Mutating a minibinder against an actinomycete MaoC-like domain

The surface that this 80-residue minibinder covered on its target, a MaoC-like domain-containing protein from Actinomycetes, consisted of an exposed strand edge and a neighbouring face of helices and loops, largely nonpolar with a few charged residues. All structures and changes in binding described here were computed, and none was measured.

Target sequence: MRLEAPTITRETLAAFAAASGDGNPVHLDPEAARAAGQPDVFAHGMLSMAWLGRLVTSAFPQARLAGLTVRFTAVTPLGAEPVFTLERVDETSVCLRGELADGTVTVVGRATLHV

Starting binder: MKKWVVDAVQDGEGNAKIFIREAKKKESPAELSKVEKEEDEKGKIRARVIVPEEYSVDMIFAMLALNNADPEKDKKFDEQ

Structure prediction before any mutation:
Amino acid sequence: MRLEAPTITRETLAAFAAASGDGNPVHLDPEAARAAGQPDVFAHGMLSMAWLGRLVTSAFPQARLAGLTVRFTAVTPLGAEPVFTLERVDETSVCLRGELADGTVTVVGRATLHV
Amino acid sequence: MKKWVVDAVQDGEGNAKIFIREAKKKESPAELSKVEKEEDEKGKIRARVIVPEEYSVDMIFAMLALNNADPEKDKKFDEQ
Repeated sequence: MRLEAPTITRETLAAFAAASGDGNPVHLDPEAARAAGQPDVFAHGMLSMAWLGRLVTSAFPQARLAGLTVRFTAVTPLGAEPVFTLERVDETSVCLRGELADGTVTVVGRATLHV
Repeated sequence: MKKWVVDAVQDGEGNAKIFIREAKKKESPAELSKVEKEEDEKGKIRARVIVPEEYSVDMIFAMLALNNADPEKDKKFDEQ
């Protein structure tokens, strides 16, 4: 199971910041991002969580989704086209992964499902 | 009518969890659809939203993402 996310743009990040209330300047102001050691603004981790949730509910009824646990392993940079994948482990769990075009893994995780 | 309680926890170490459960009767006031957020001194963020059962994960995360969001809804409760 696979989900290709839209390209990450400054407009994407501004809209997500407004909707989420997470206005941390590293996602919005290039100078703040550079001060934090990144070349430019980058995506919120919760944006990837939203896409992972969408991926799970595309494969299973939402009522079955009990939880989602992830670890962010790299930033999702401006201009990225992240791809998320889902593989079933058993009847109550799936493994999740997000990757960039160059093969960088940005997030790994697991969803738990009600029976 | 059922509602979902959705809890999100993020630590400062790159880990995040979301938990979803059915809301208890006392947790289901008709007016609760706002995201409530707290951040502690170590940067650990806890957030909760309580939504009607017809809200999809997409709609819940659309308060946090573009694809099905209404970004003009009032989000100023956590303005810092």

In the starting model, the binder's second strand paired with the target backbone from Ala66 to Phe72, while its first helix lay across target Met49, Ala50, Gly53 and Arg54. Each mutant was made from, and compared with, the current lead, initially this design.

The first mutant, Gly14Trp, replaced a loop glycine that shared a backbone hydrogen bond with target Phe72. It ranked about level with the start and was not kept. The tryptophan preserved that bond and rested against Phe72, but the binder shifted and its Glu13 and Asn15 lost their hydrogen bonds to target Arg71, perhaps cancelling any gain.

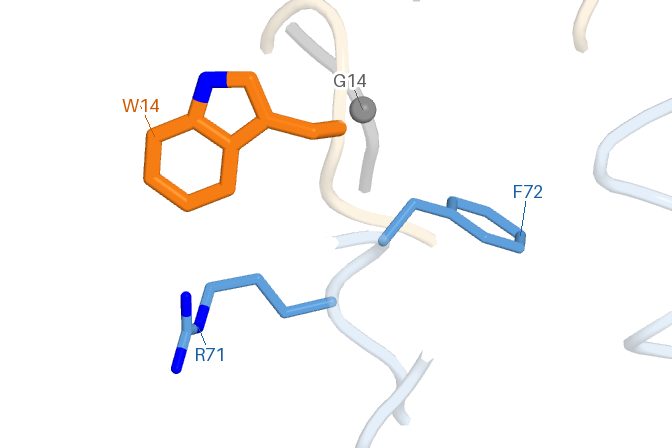
Gly14Trp beside target Arg71 and Phe72, with the old residue in gray, the new in orange and the target's in blue. Each close-up shows one of several predicted models, with close polar atoms joined by dashes; some don't hold up in repeat predictions, and the text doesn't count them.

Lys17Leu altered a second-strand residue lying against target Thr69. The mutation was predicted to be tolerated, without benefit, and lysine stayed. Leucine touched the same threonine, suggesting that either aliphatic chain could supply this contact.

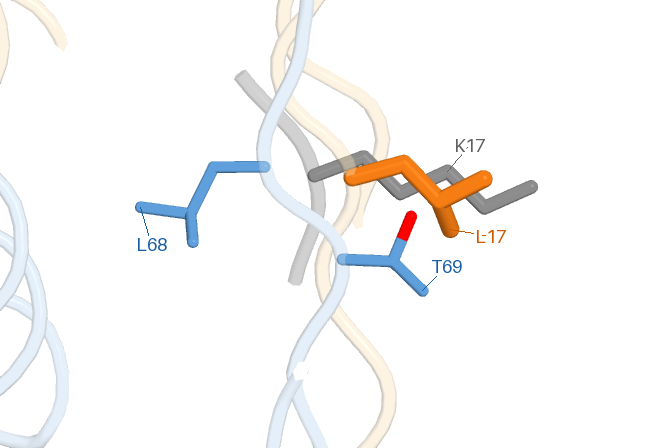
Lys17Leu with target Leu68 and Thr69.

In the first strand, Trp4Lys replaced a ring that rested on target Ala63. This mutant ranked higher and became the current lead. The lysine only grazed target Gln62, but binder Val57 gained a contact with target Leu65, so removing the bulky ring may have let the first helix settle better.

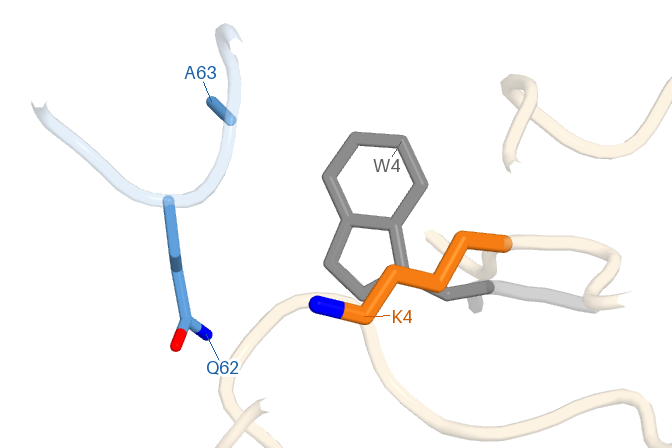
Trp4Lys with target Gln62 and Ala63.

Phe61Ile changed a first-helix residue in contact with target Met49, Ala50, Gly53 and Leu68. The calculation favored it, and it was carried forward. Isoleucine retained only Met49 and Ala50, but binder Ala16 now reached target Met49 and binder Ile18 reached target Leu68. The smaller side chain probably allowed the second strand to close in on the same hydrophobic patch.

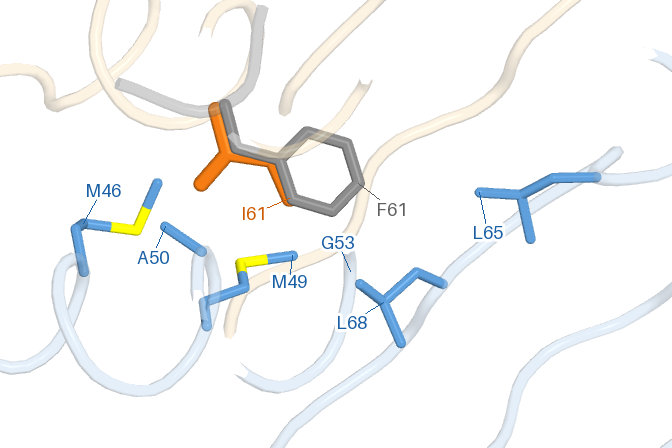
Phe61Ile among target Met49, Ala50, Gly53 and Leu68.

Two loop mutations came together in Glu13Asp and Asp70Thr. Glu13 had hydrogen-bonded through its backbone to target Arg71, while Asp70 had no lasting partner on the target. Predicted affinity was essentially unchanged, and neither was kept. Asp13 made the same bond, as expected of a main-chain interaction, and Thr70 remained unengaged.

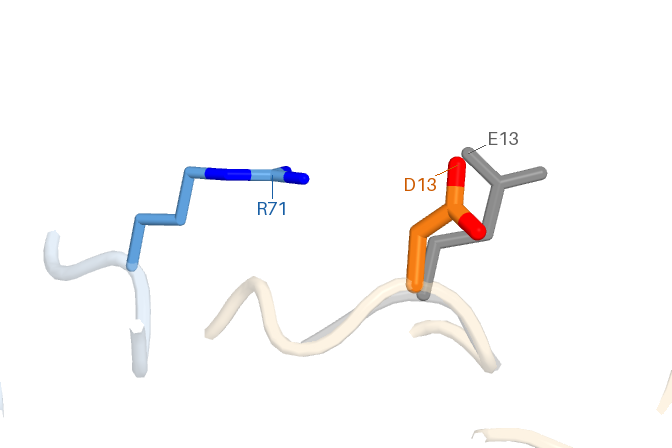
Glu13Asp with target Arg71.

Ile20Val was combined with Ile61Glu. Second-strand Ile20 had touched target Leu65 and paired with the backbone of Ala66, and Ile61 had sat on target Met49 and Ala50. The mutant ranked far lower and was dropped. It could not be placed reliably on the target. Burying a carboxylate in a nonpolar patch is a likely cause, although the valine's share could not be separated.

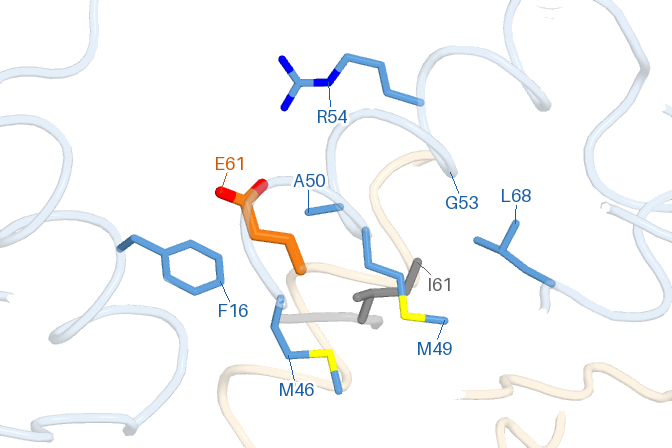
Ile61Glu with nearby target residues, including Met46, Met49, Ala50 and Leu68.

Glu31Lys, in a loop, and Met63Phe, in the first helix, changed residues that made no consistent contact with the target. The pair underperformed in silico and was discarded. Neither new side chain engaged the target, so the contacts do not explain the result.

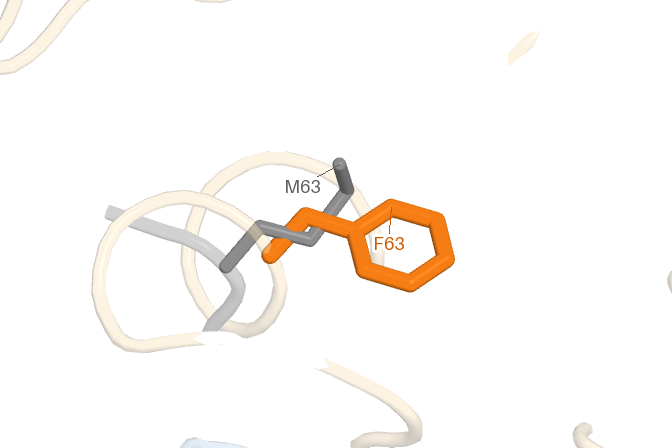
Met63Phe, with no target residue near enough to be drawn.

Ala65Leu and Phe77Arg affected both binder helices. Ala65, in the first, had touched target Phe16 and Met46, and Phe77, in the second, had covered target Phe16, Ala19 and Leu47. Predicted affinity was lower, and the current lead stood. Leucine kept the alanine's partners, whereas arginine held none of the ring's. Lost aromatic packing seems the simplest explanation, though neither mutation was tested alone.

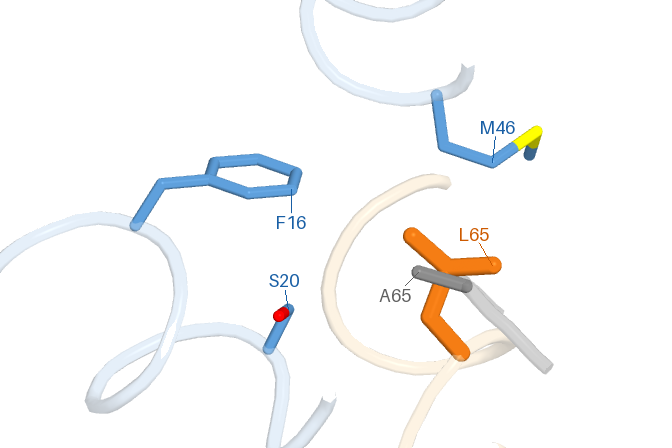
Ala65Leu with target Phe16, Ser20 and Met46.

Ile61Tyr with Phe77Leu revisited the isoleucine on target Met49 and Ala50 and the ring on target Phe16, Ala19 and Leu47. The combination was predicted to be severely damaging and went no further. No trustworthy binding arrangement emerged. Tyrosine may have forced bulk and a hydroxyl into one nonpolar patch while leucine covered the other less well, but their effects could not be told apart.

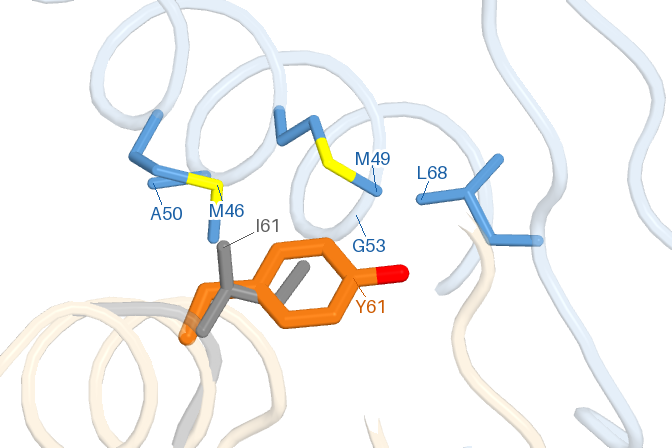
Ile61Tyr among target Met46, Met49, Ala50, Gly53 and Leu68.

Phe19Asn replaced a second-strand residue that only brushed target Ala66 and Gly67, and the accompanying Leu66Gly replaced a loop residue with no stable target contact. This mutant outperformed the current lead in silico and took its place. Asn19 stayed marginal, but Gly66 formed a main-chain hydrogen bond with the backbone of target Ser20. Glycine's conformational freedom plausibly let the loop approach, although the asparagine may also have contributed.

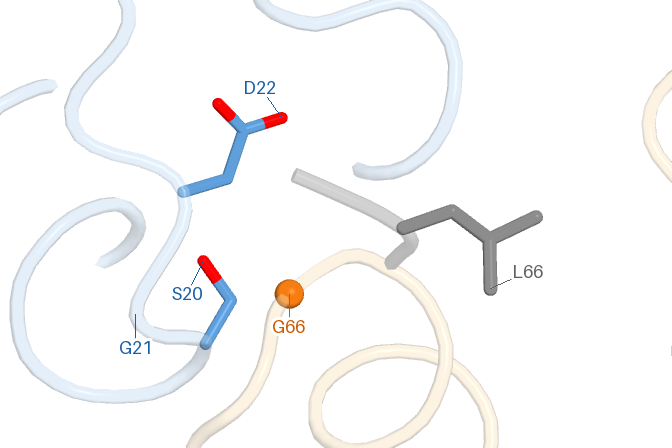
Leu66Gly near target Ser20, Gly21 and Asp22, with the old binder laid onto the new pose.

Asp78Glu lengthened a second-helix side chain that formed a salt bridge with target Arg54. The ranking hardly moved, and aspartate was retained. Glutamate made no persistent target contact, which suggests that this bridge contributed little.

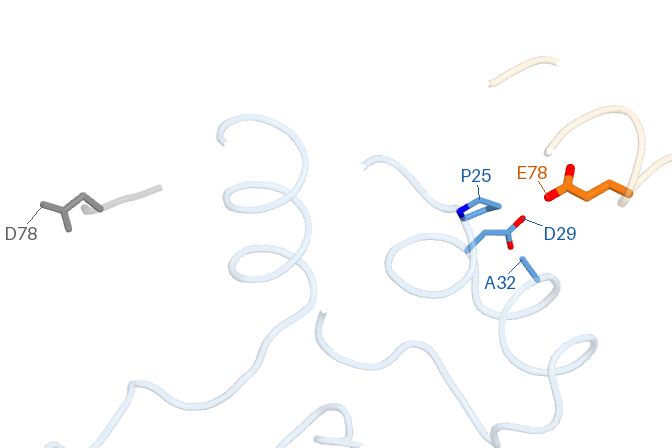
Asp78Glu with target Pro25, Asp29 and Ala32, the old binder superposed on the new pose.

Asp58Tyr replaced a first-helix residue that lay against target Ala50 and Arg54 and also made a salt bridge to that arginine. The calculation had no real preference, so the current lead stayed. Tyrosine gave up the bridge, kept both neighbours and added target Trp51. Binder Phe77 also reached target Ala15, and the backbone of binder Asp78 bonded to Arg54. These gains may have roughly repaid the lost charge pair.

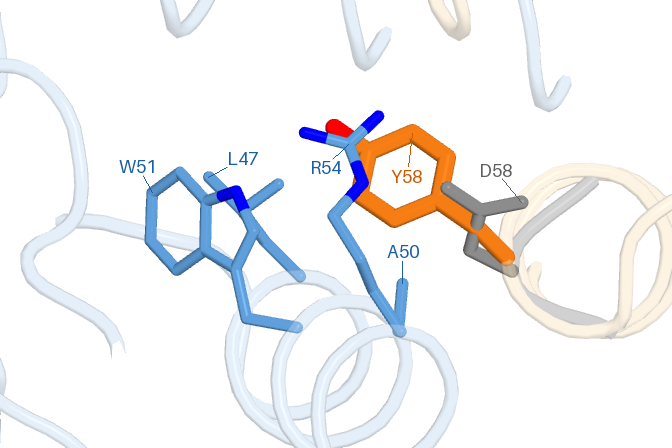
Asp58Tyr with target Leu47, Ala50, Trp51 and Arg54.

Ala16Met was paired with Asn68Met. Second-strand Ala16 had touched target Met49 and Phe72 and bonded to the backbone of Val70. Loop residue Asn68 had hydrogen-bonded to the target backbone at Ala18, Ala19 and Ser20, resting against the latter two. The calculation disfavored the mutant, and it was set aside. Met16 kept its backbone bond and met target Met46, Met49 and Val70, but Met68 disengaged, and several contacts elsewhere were lost or gained. Methionine cannot reproduce an amide's hydrogen bonds, which probably mattered, though crowding by Met16 remains possible.

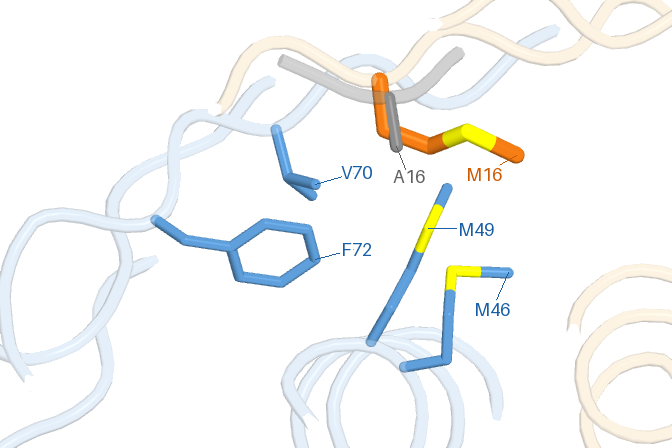
Ala16Met with target Met46, Met49, Val70 and Phe72.

Ala62Phe and Ala65Arg enlarged two first-helix alanines, both on target Phe16 and the second also on Met46. The mutant ranked lower and was not kept. Yet Phe62 spread onto target Ala19, Ser20 and Ala50, and Arg65 left Phe16 to touch target Ser20 and form a salt bridge with Asp22. Meanwhile binder Gln10 lost target Met46, binder Ala16 lost target Phe72, and binder Val57 lost its hydrogen bond to target Gln62. Together the large side chains may have propped the binder away from its other contacts.

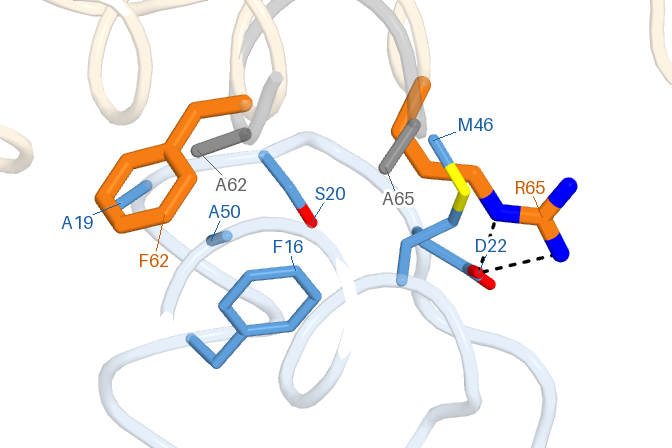
Ala62Phe and Ala65Arg with target Phe16, Ala19, Ser20, Asp22, Met46 and Ala50.

Ile61Val trimmed the side chain resting on target Met49 and Ala50. Predicted affinity stayed about the same, and isoleucine remained. Valine held both contacts and added target Met46, while binder Ile20 gained a backbone hydrogen bond to target His114 and binder Lys73 met target Ala18. Either compact, branched hydrophobic residue apparently suited this patch.

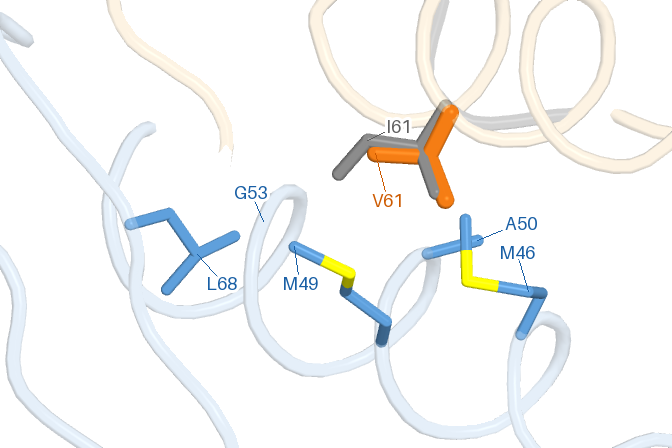
Ile61Val among target Met46, Met49, Ala50, Gly53 and Leu68.

In the second helix, Lys73Leu changed a residue that skimmed target Ala18 and Ala19. It was predicted to be neutral and was not adopted. Leucine settled against Ala18, a contact perhaps too small to matter.

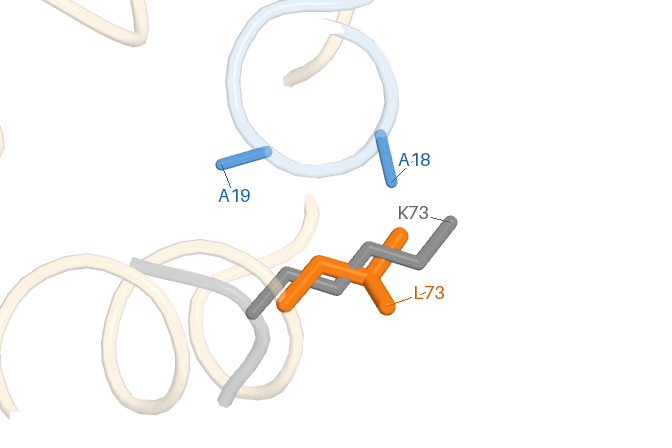
Lys73Leu with target Ala18 and Ala19.

Ala62Met and Asp74Ile replaced the first-helix alanine on target Phe16 and a second-helix aspartate that scarcely reached target Ala19. The pair was predicted to be advantageous and became the current lead. Met62 stayed on Phe16 and Ile74 packed against Ala19. Nearby, binder Ala69 met target Ser20, binder Asp70 made a backbone hydrogen bond with target Ala19, and binder Lys73 closed onto target Ala18, although binder Ala16 lost target Phe72. Exchanging a charge for a hydrophobic group probably helped this segment lie against the alanine-rich helix, and flexible methionine may have fitted more easily than a rigid ring, but neither mutation can be credited alone.

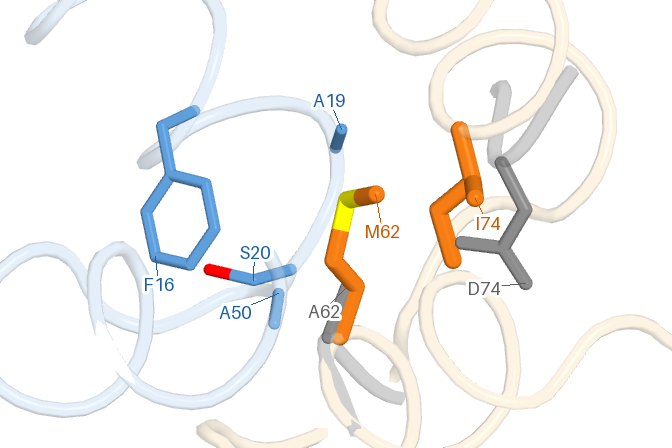
Ala62Met and Asp74Ile with target Phe16, Ala19, Ser20 and Ala50.

That mutant was the best of the series and ranked far higher than the start. It carried Trp4Lys, Phe19Asn, Phe61Ile, Ala62Met, Leu66Gly and Asp74Ile.

Final binder: MKKKVVDAVQDGEGNAKINIREAKKKESPAELSKVEKEEDEKGKIRARVIVPEEYSVDMIIMMLAGNNADPEKIKKFDEQ

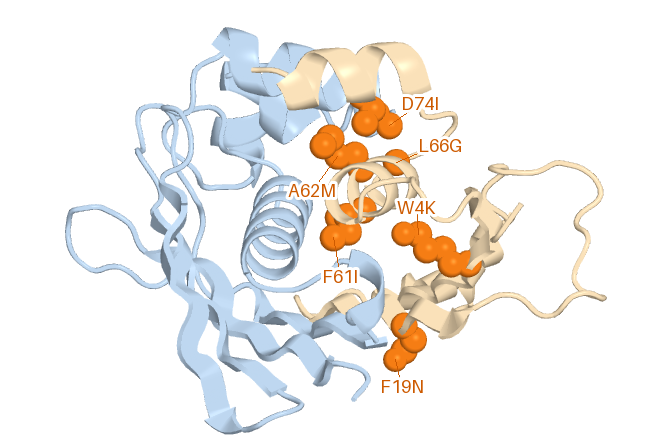
The whole final complex, with the target pale blue, the binder pale orange and the side chains that differ from the start as orange spheres.

Against this target, the predictions favored a binder that paired its backbone with the exposed strand through positions 14, 16, 18 and 20, and covered the adjacent nonpolar surface with Ala16, Ile18, Ile20 and Val57. Binder position 61, over target Met49 and Ala50, did best with isoleucine or valine, and position 4 did better with lysine than tryptophan. Around target Phe16 and Ala19, the preferred binder combination was hydrophobic: Met62, a small Ala65, Ile74 and an aromatic Phe77. Between the binder helices, the favored loop had Gly66 and Asn68 and hydrogen-bonded to the target backbone from Ala19 to Gly21. Either salt bridge to target Arg54 could be given up at little predicted cost, and binder positions 13, 14, 17 and 73 accepted the substitutions tried.

The changes to avoid, all inferred from double mutants, were a charge or polar ring at binder position 61, loss of Phe77, methionines at 16 and 68 together, and bulk at both 62 and 65. Overall, the predictions favored side chains that appeared to let strand, helices and loop lie against the target at once, over those that added local contacts at the expense of distant ones.